Scientist: A tyrosine on one of the target's helices meets several binder side chains at once. The target is an Lrp/AsnC family leucine-responsive transcriptional regulator from Eubacteriales, and its partner is a 94-residue minibinder.

Target: MDSIDYNILKLLKNDGRISHEKIAQVVKLSRPAVRSRIVAMEQAGIIEGYSTLVNYDAFGFNIRVFVYVKVMNMSYKNVIRAIYDAVPNQLMIEEYFRISGEWCILLHVMCHSQENITTFVDEILRIESVVATNTVFIFKS

Starting binder: SPTERAIREAERAKEDFIRRFRAGGSARFLQKSKNSLSFFVHEQGLPPERFNLYPPEFHAHAGKDLEKAFEVLLAFFDAVLPALRRRLAAELRQ

The predicted pose of the binder on its target:
Amino acid sequence: MDSIDYNILKLLKNDGRISHEKIAQVVKLSRPAVRSRIVAMEQAGIIEGYSTLVNYDAFGFNIRVFVYVKVMNMSYKNVIRAIYDAVPNQLMIEEYFRISGEWCILLHVMCHSQENITTFVDEILRIESVVATNTVFIFKS
Amino acid sequence: SPTERAIREAERAKEDFIRRFRAGGSARFLQKSKNSLSFFVHEQGLPPERFNLYPPEFHAHAGKDLEKAFEVLLAFFDAVLPALRRRLAAELRQ
């Protein structure tokens, strides 16, 4: 990894659809040399992949919350599976984390309505090992 | 390897999903299948945004047009397998 490779990564992080020709112009290399460096970084696992940012508000997912879940007996995988099994229509889990401290699981949730949240939390509380939840609304800034 | 097992698991799950839907699919079956795939994606450490497991087409069709909802969900299986195969290829290069 040299300074040119880092600059290529910065350009790709800013615009994953940037052409190799445009990268070559910025870093002062030939297009084949840029392609060779990118392929090498992909093969080495330095570039893990590419993704798309999605505006989920456009699809009705206008409400975002964090849901903290406290679990009694350290059966986290079984609890997380049961949480996913309980996901209703019009609600989705963006991602989850196992976290340190009092709360064991943090869910980033998107949904259409507050009723979706109430229904989902009620189902989570029915899971045997779940002791408590805490829901925090995420405001847009 | 764990990635080879994950690929076989995903292949089997896709075939089972197709077979079971064609034998008598329902909106509840499709919703449960989507939830199971979402958990599988997270369990494998795959980035959830890459798979868009909650497209508006699925929500619009769920319970109304089961064949269309099935087709939308089948596309998610087709997205998971290439990602796992790329992971396996990278692991073999080490």

Colleague: That is target Tyr84, which faces binder helix 2, while helix 3 reaches target Tyr56, Phe59 and Met92. All structures and changes in binding here come from computation, not measurement.

Scientist: What happens with P56V and H59N? In helix 3, Pro56 rests on target Phe59, and His59 hydrogen-bonds to target Asn89.

Colleague: Computed binding goes down. No reliable binding mode emerges, and neither replacement can be blamed alone.

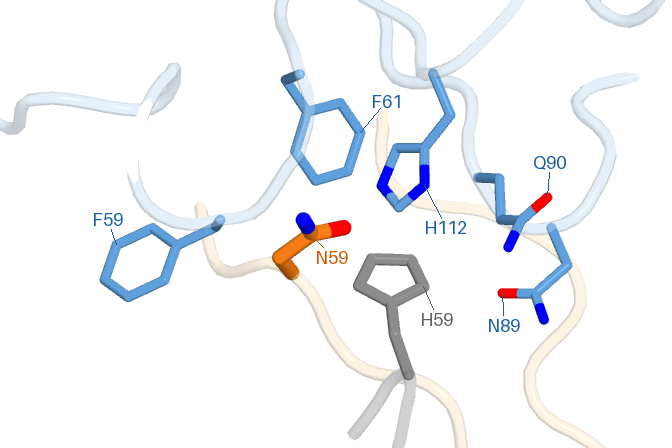
H59N near target Asn89 and Gln90, with the old side chain gray, the new one orange and target residues blue. Dashes in these pictures mark polar contacts in a single prediction; the text follows the consensus of the predictions, so the two can differ.

Scientist: And Q31E with Y54T? Gln31 in helix 2 grazes the target's Val87 to Asn89 loop, and Tyr54 in helix 3 lies against target Met92.

Colleague: This candidate comes out behind the start in the prediction. Its placement is uncertain, but threonine may cover the methionine less well.

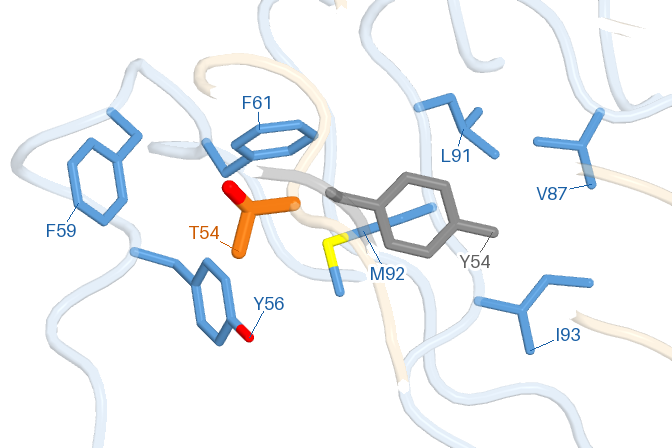
Y54T with target Tyr56, Phe59 and Met92.

Scientist: Suppose Y54L accompanies H42I. Binder His42 hydrogen-bonds to target Tyr84 and touches Glu95 and Tyr96.

Colleague: The pair is computed to be unfavorable. There is no dependable structure, though isoleucine's inability to make that hydrogen bond could contribute.

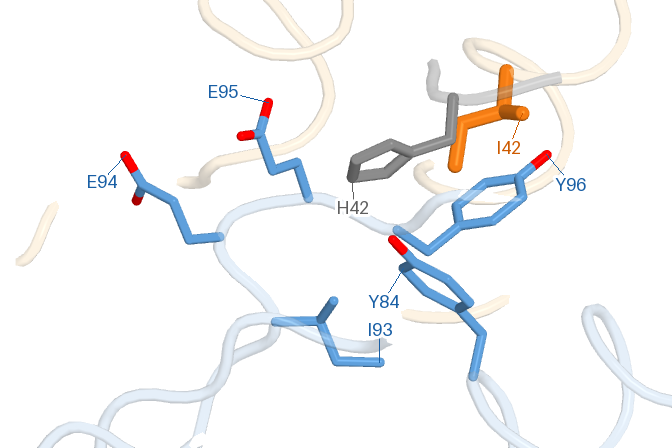
H42I with target Tyr84, Glu95 and Tyr96.

Scientist: What about S36G and R93E? Ser36 in helix 2 brushes target Asp85, and Arg93 in helix 4 bonds to the backbone of target Gln43.

Colleague: They are expected to reduce affinity. The arrangement is unclear, but glycine may loosen the helix, and glutamate cannot donate a hydrogen bond as arginine does.

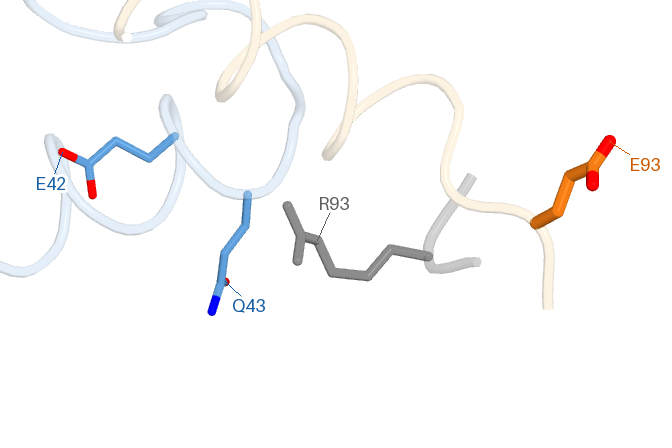
R93E with target Glu42 and Gln43.

Scientist: How do S38Y and A62S fare? Binder Ser38 sits against target Tyr84, while Ala62, in a loop, has no lasting contact.

Colleague: The candidate is inferior by the score and cannot be placed reliably. A tyrosine may be too bulky beside Tyr84.

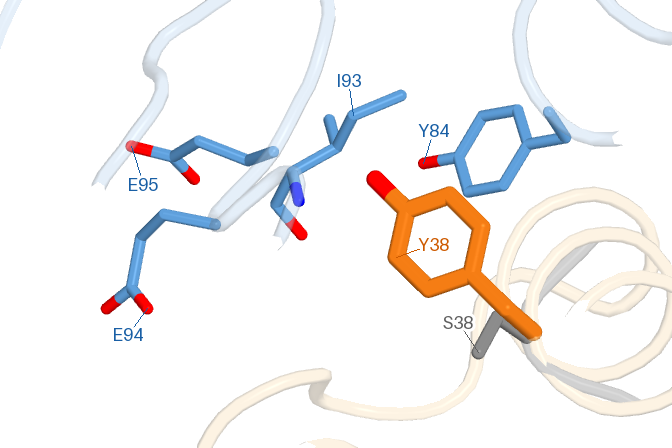
S38Y with target Tyr84 and Ile93.

Scientist: And N35T with E49A? Asn35 in helix 2 bonds to the target backbone at Tyr84 and Val87, and Glu49 in helix 3 touches target Ser51.

Colleague: Computed binding goes down, so the start remains the best design so far. The geometry is unresolved, but threonine may be too short to bridge those backbone groups.

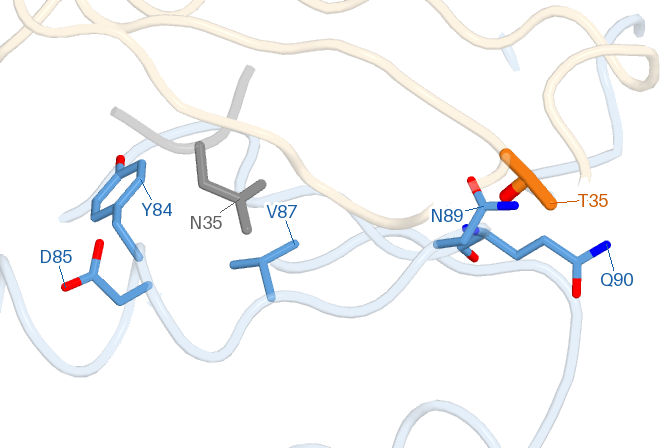
N35T with target Tyr84, Asp85 and Val87.

Scientist: What of N52F and H59S? In helix 3, Asn52 hydrogen-bonds to target Tyr56, and His59 to target Asn89.

Colleague: Together they are expected to enhance affinity, and both are kept. Phe52 finds no stable contact and Ser59 only skims Asn89, while binder Asn35 gains a bond to the backbone of target Asp85. That bond may help, but the replaced residues' own contacts do not explain the gain.

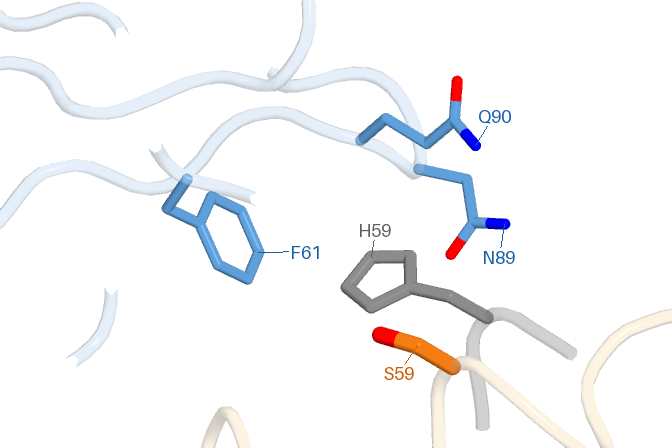
H59S with target Phe61, Asn89 and Gln90.

Scientist: Then H42R and P55L? Binder His42 starts against target Tyr84, Glu95 and Tyr96, and Pro55 in helix 3 has no regular partner.

Colleague: Computed binding goes up sharply, making this the best design so far. The binder shifts, with Arg42 against target Tyr96 and Leu55 against Met92. Binder Phe52 now reaches target Tyr56 and Glu94, and binder Leu53 meets target Phe59. Broader nonpolar packing along helix 3 is a plausible cause, though the replacements share the credit.

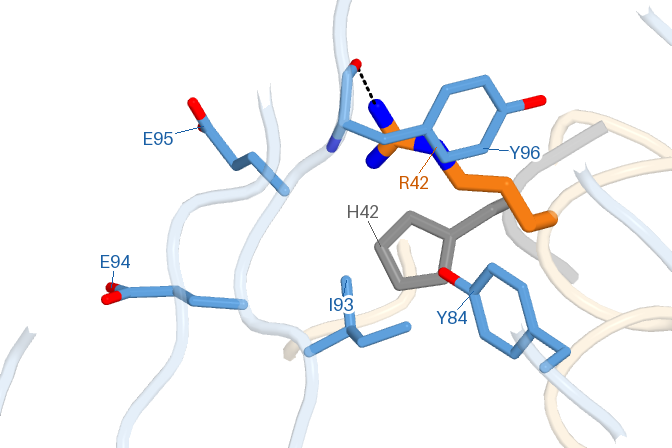
H42R with target Tyr84, Glu94 and Tyr96.

Scientist: What do P2A and P56V do? Pro2 in helix 1 makes no sustained contact, while binder Pro56 now touches target Tyr56, Phe59, Phe61 and Met92.

Colleague: The candidate comes out ahead in the prediction, and both carry forward. Ala2 stays out of contact, and Val56 keeps the aromatic partners but loses Met92, so the contacts offer no clear reason. P56V earlier belonged to a losing pair, which suggests that its companion or surroundings matter.

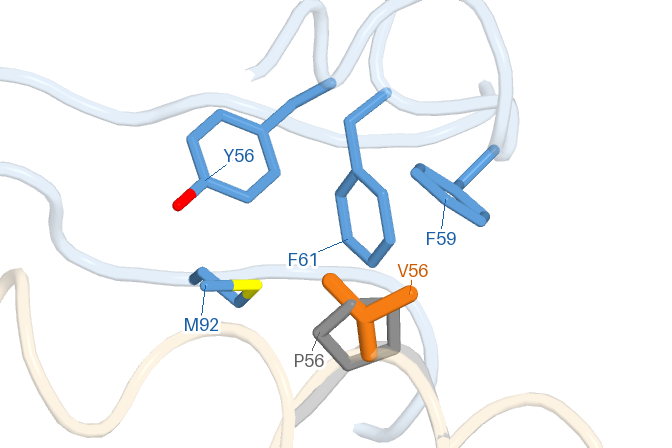
P56V with target Tyr56, Phe59, Phe61 and Met92.

Scientist: How about S36R and F39W? In helix 2, Ser36 grazes target Asp85, and Phe39 nestles against target Ile80, Arg81 and Tyr84.

Colleague: Computed binding is about level, so neither is kept. Arg36 still only brushes Asp85. Trp39 adds target Tyr96, but binder Ser38 loses Tyr84, perhaps cancelling the benefit.

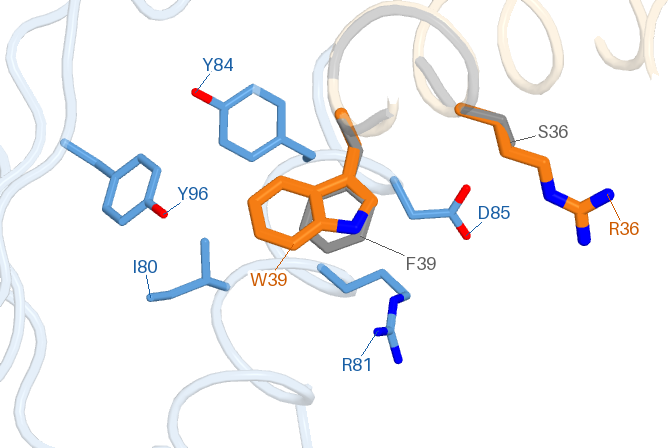
F39W and S36R with target Ile80, Arg81, Tyr84, Asp85 and Tyr96.

Scientist: And K34L with R42Y? Binder Lys34 skims target Val87 and Pro88. Arg42, also in helix 2, now hydrogen-bonds to target Tyr84 and the backbone of Ile93 and Glu94.

Colleague: The prediction is roughly a tie, and the pair is set aside. Leu34 has no lasting contact, and Tyr42 bonds to target Tyr96. Binder Gln31 moves its bond from the backbone of target Val87 to that of Asn89, and binder Lys32 gains one to the backbone of Asp85. One polar network seems to substitute for another.

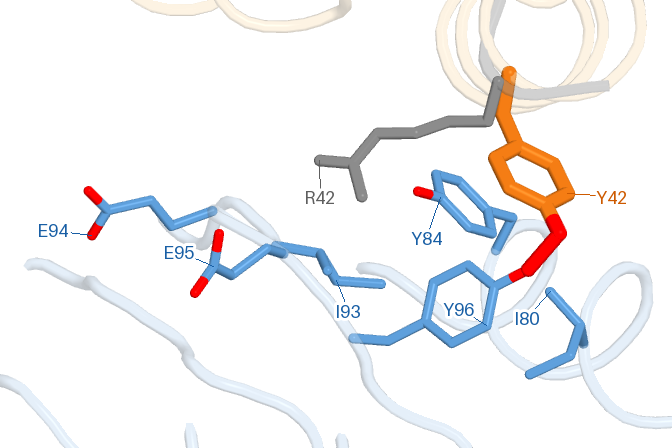
R42Y with target Tyr84, Ile93, Glu94 and Tyr96.

Scientist: What about F52K and F58Y in helix 3? Phe52 lies against target Tyr56, Met92, Glu94 and Met110, and Phe58 just reaches target Asn89.

Colleague: Expected affinity hardly moves, so neither is adopted. Lys52 forms a salt bridge with Glu94 and retains the other partners, probably through its long carbon chain. Tyr58 bonds to Asn89, and further hydrogen bonds appear at target Tyr56, Pro88 and Gln90. Why these additions bring no gain is unclear.

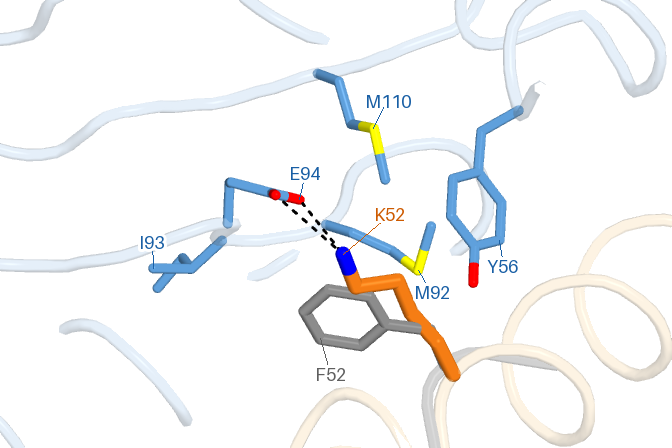
F52K with target Tyr56, Met92, Glu94 and Met110.

Scientist: Consider Q31V with E43N. In helix 2, Gln31 bonds to the backbone of target Val87 and touches Asn89, while Glu43 now only grazes target Lys77.

Colleague: That candidate is far inferior by the score, with no trustworthy placement. Valine's side chain cannot hydrogen-bond, and asparagine removes a negative charge near the lysine; either could matter.

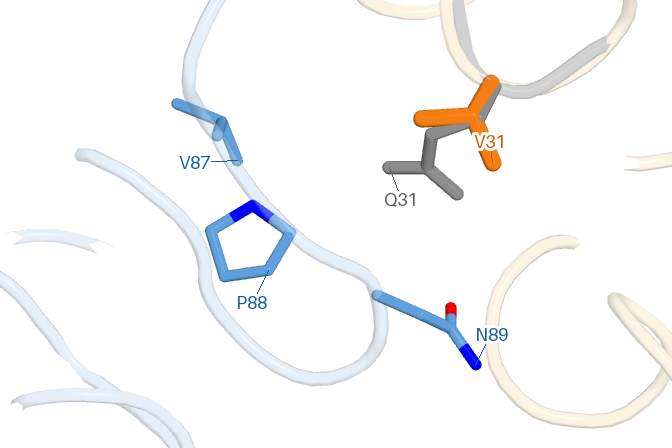
Q31V with target Val87, Pro88 and Asn89.

Scientist: And S38Q with L55M? Binder Ser38 touches target Tyr84, and binder Leu55 touches target Met92.

Colleague: They are computed to be about neutral and are not retained. Each new side chain keeps the same partner, suggesting room for flexible residues of similar polarity.

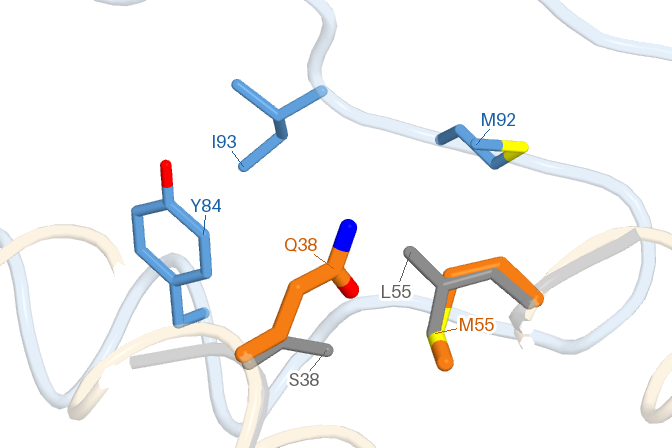
S38Q and L55M with target Tyr84, Met92 and Ile93.

Scientist: What follows from N35R and V56N? Binder Asn35 bonds to the target backbone at Tyr84, Asp85 and Val87, and binder Val56 sits among target Tyr56, Phe59 and Phe61.

Colleague: Computed binding goes down steeply, and no convincing complex forms. Arginine may overshoot the backbone groups, and a polar amide probably suits the aromatic patch poorly.

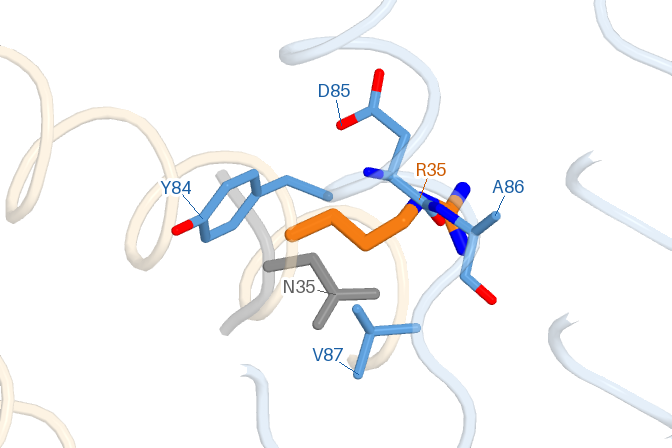
N35R with target Tyr84, Asp85 and Val87.

Scientist: How about N35L, at that same backbone contact, with S36Y, where the serine brushes target Asp85?

Colleague: The pair is expected to reduce affinity greatly. New contacts cannot be assigned, but leucine resembles asparagine in size while lacking its amide, so lost hydrogen bonds are a reasonable suspect. The tyrosine may also contribute.

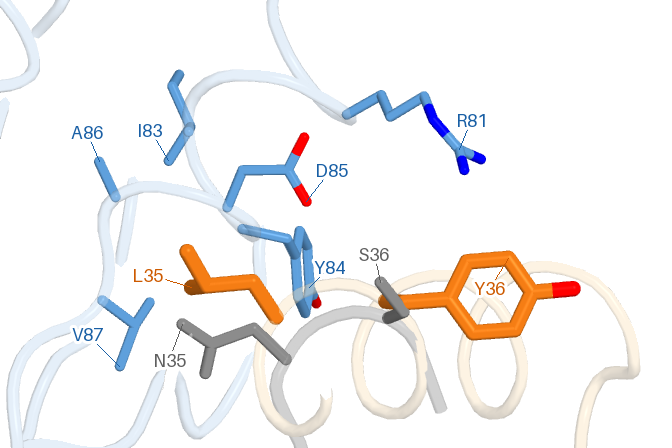
N35L and S36Y with target Arg81, Tyr84, Asp85 and Val87.

Scientist: And N35F with F39W? Both original binder residues lean on target Tyr84.

Colleague: This comes out far behind in the prediction, without a settled binding mode. F39W was tolerated alongside S36R, so losing Asn35 is the likelier cause, though two enlarged side chains might also crowd each other.

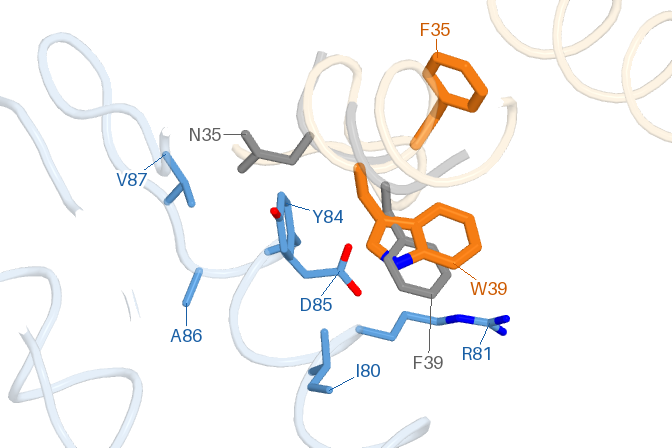
F39W and N35F with target Ile80, Arg81, Tyr84 and Val87.

Scientist: Which design is best overall?

Colleague: The one carrying P2A, H42R, N52F, P55L, P56V and H59S. It is far superior to the start by the score, and its interface is predicted with confidence.

Final binder: SATERAIREAERAKEDFIRRFRAGGSARFLQKSKNSLSFFVREQGLPPERFFLYLVEFSAHAGKDLEKAFEVLLAFFDAVLPALRRRLAAELRQ

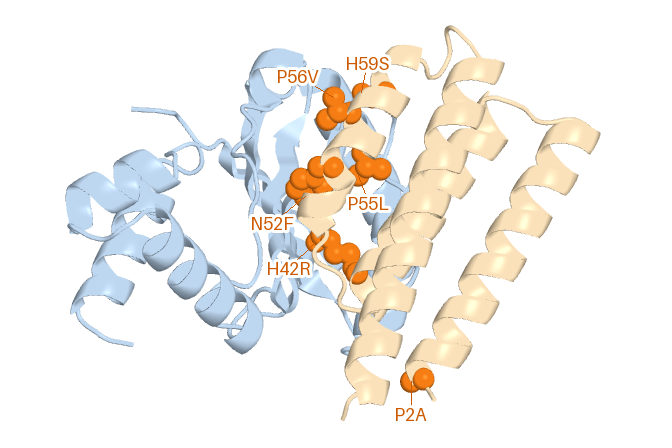
The final complex, with the target pale blue, the binder pale orange and side chains that differ from the start as orange spheres.

Scientist: So what does this target want from a binder?

Colleague: On helix 2, the predictions favor amides that bond to the target backbone from Tyr84 to Val87, supplied by Asn35 and Gln31. They also favor an aromatic residue at binder position 39 against target Ile80, Arg81 and Tyr84, serine or glutamine at 38, and a large hydrogen-bonding side chain, arginine or tyrosine, at 42.

On helix 3, they favor hydrocarbon against the target's aromatic and methionine patch: phenylalanine or a long lysine at binder position 52, leucine or methionine at 55, and valine at 56. Extra hydrogen bonds do not necessarily improve computed binding.

Because the replacements come in pairs, the warnings are inferences. The predictions argue most consistently against replacing binder Asn35, and more tentatively against losing the amide at 31, placing a bulky ring at 38, or putting a polar side chain at 56.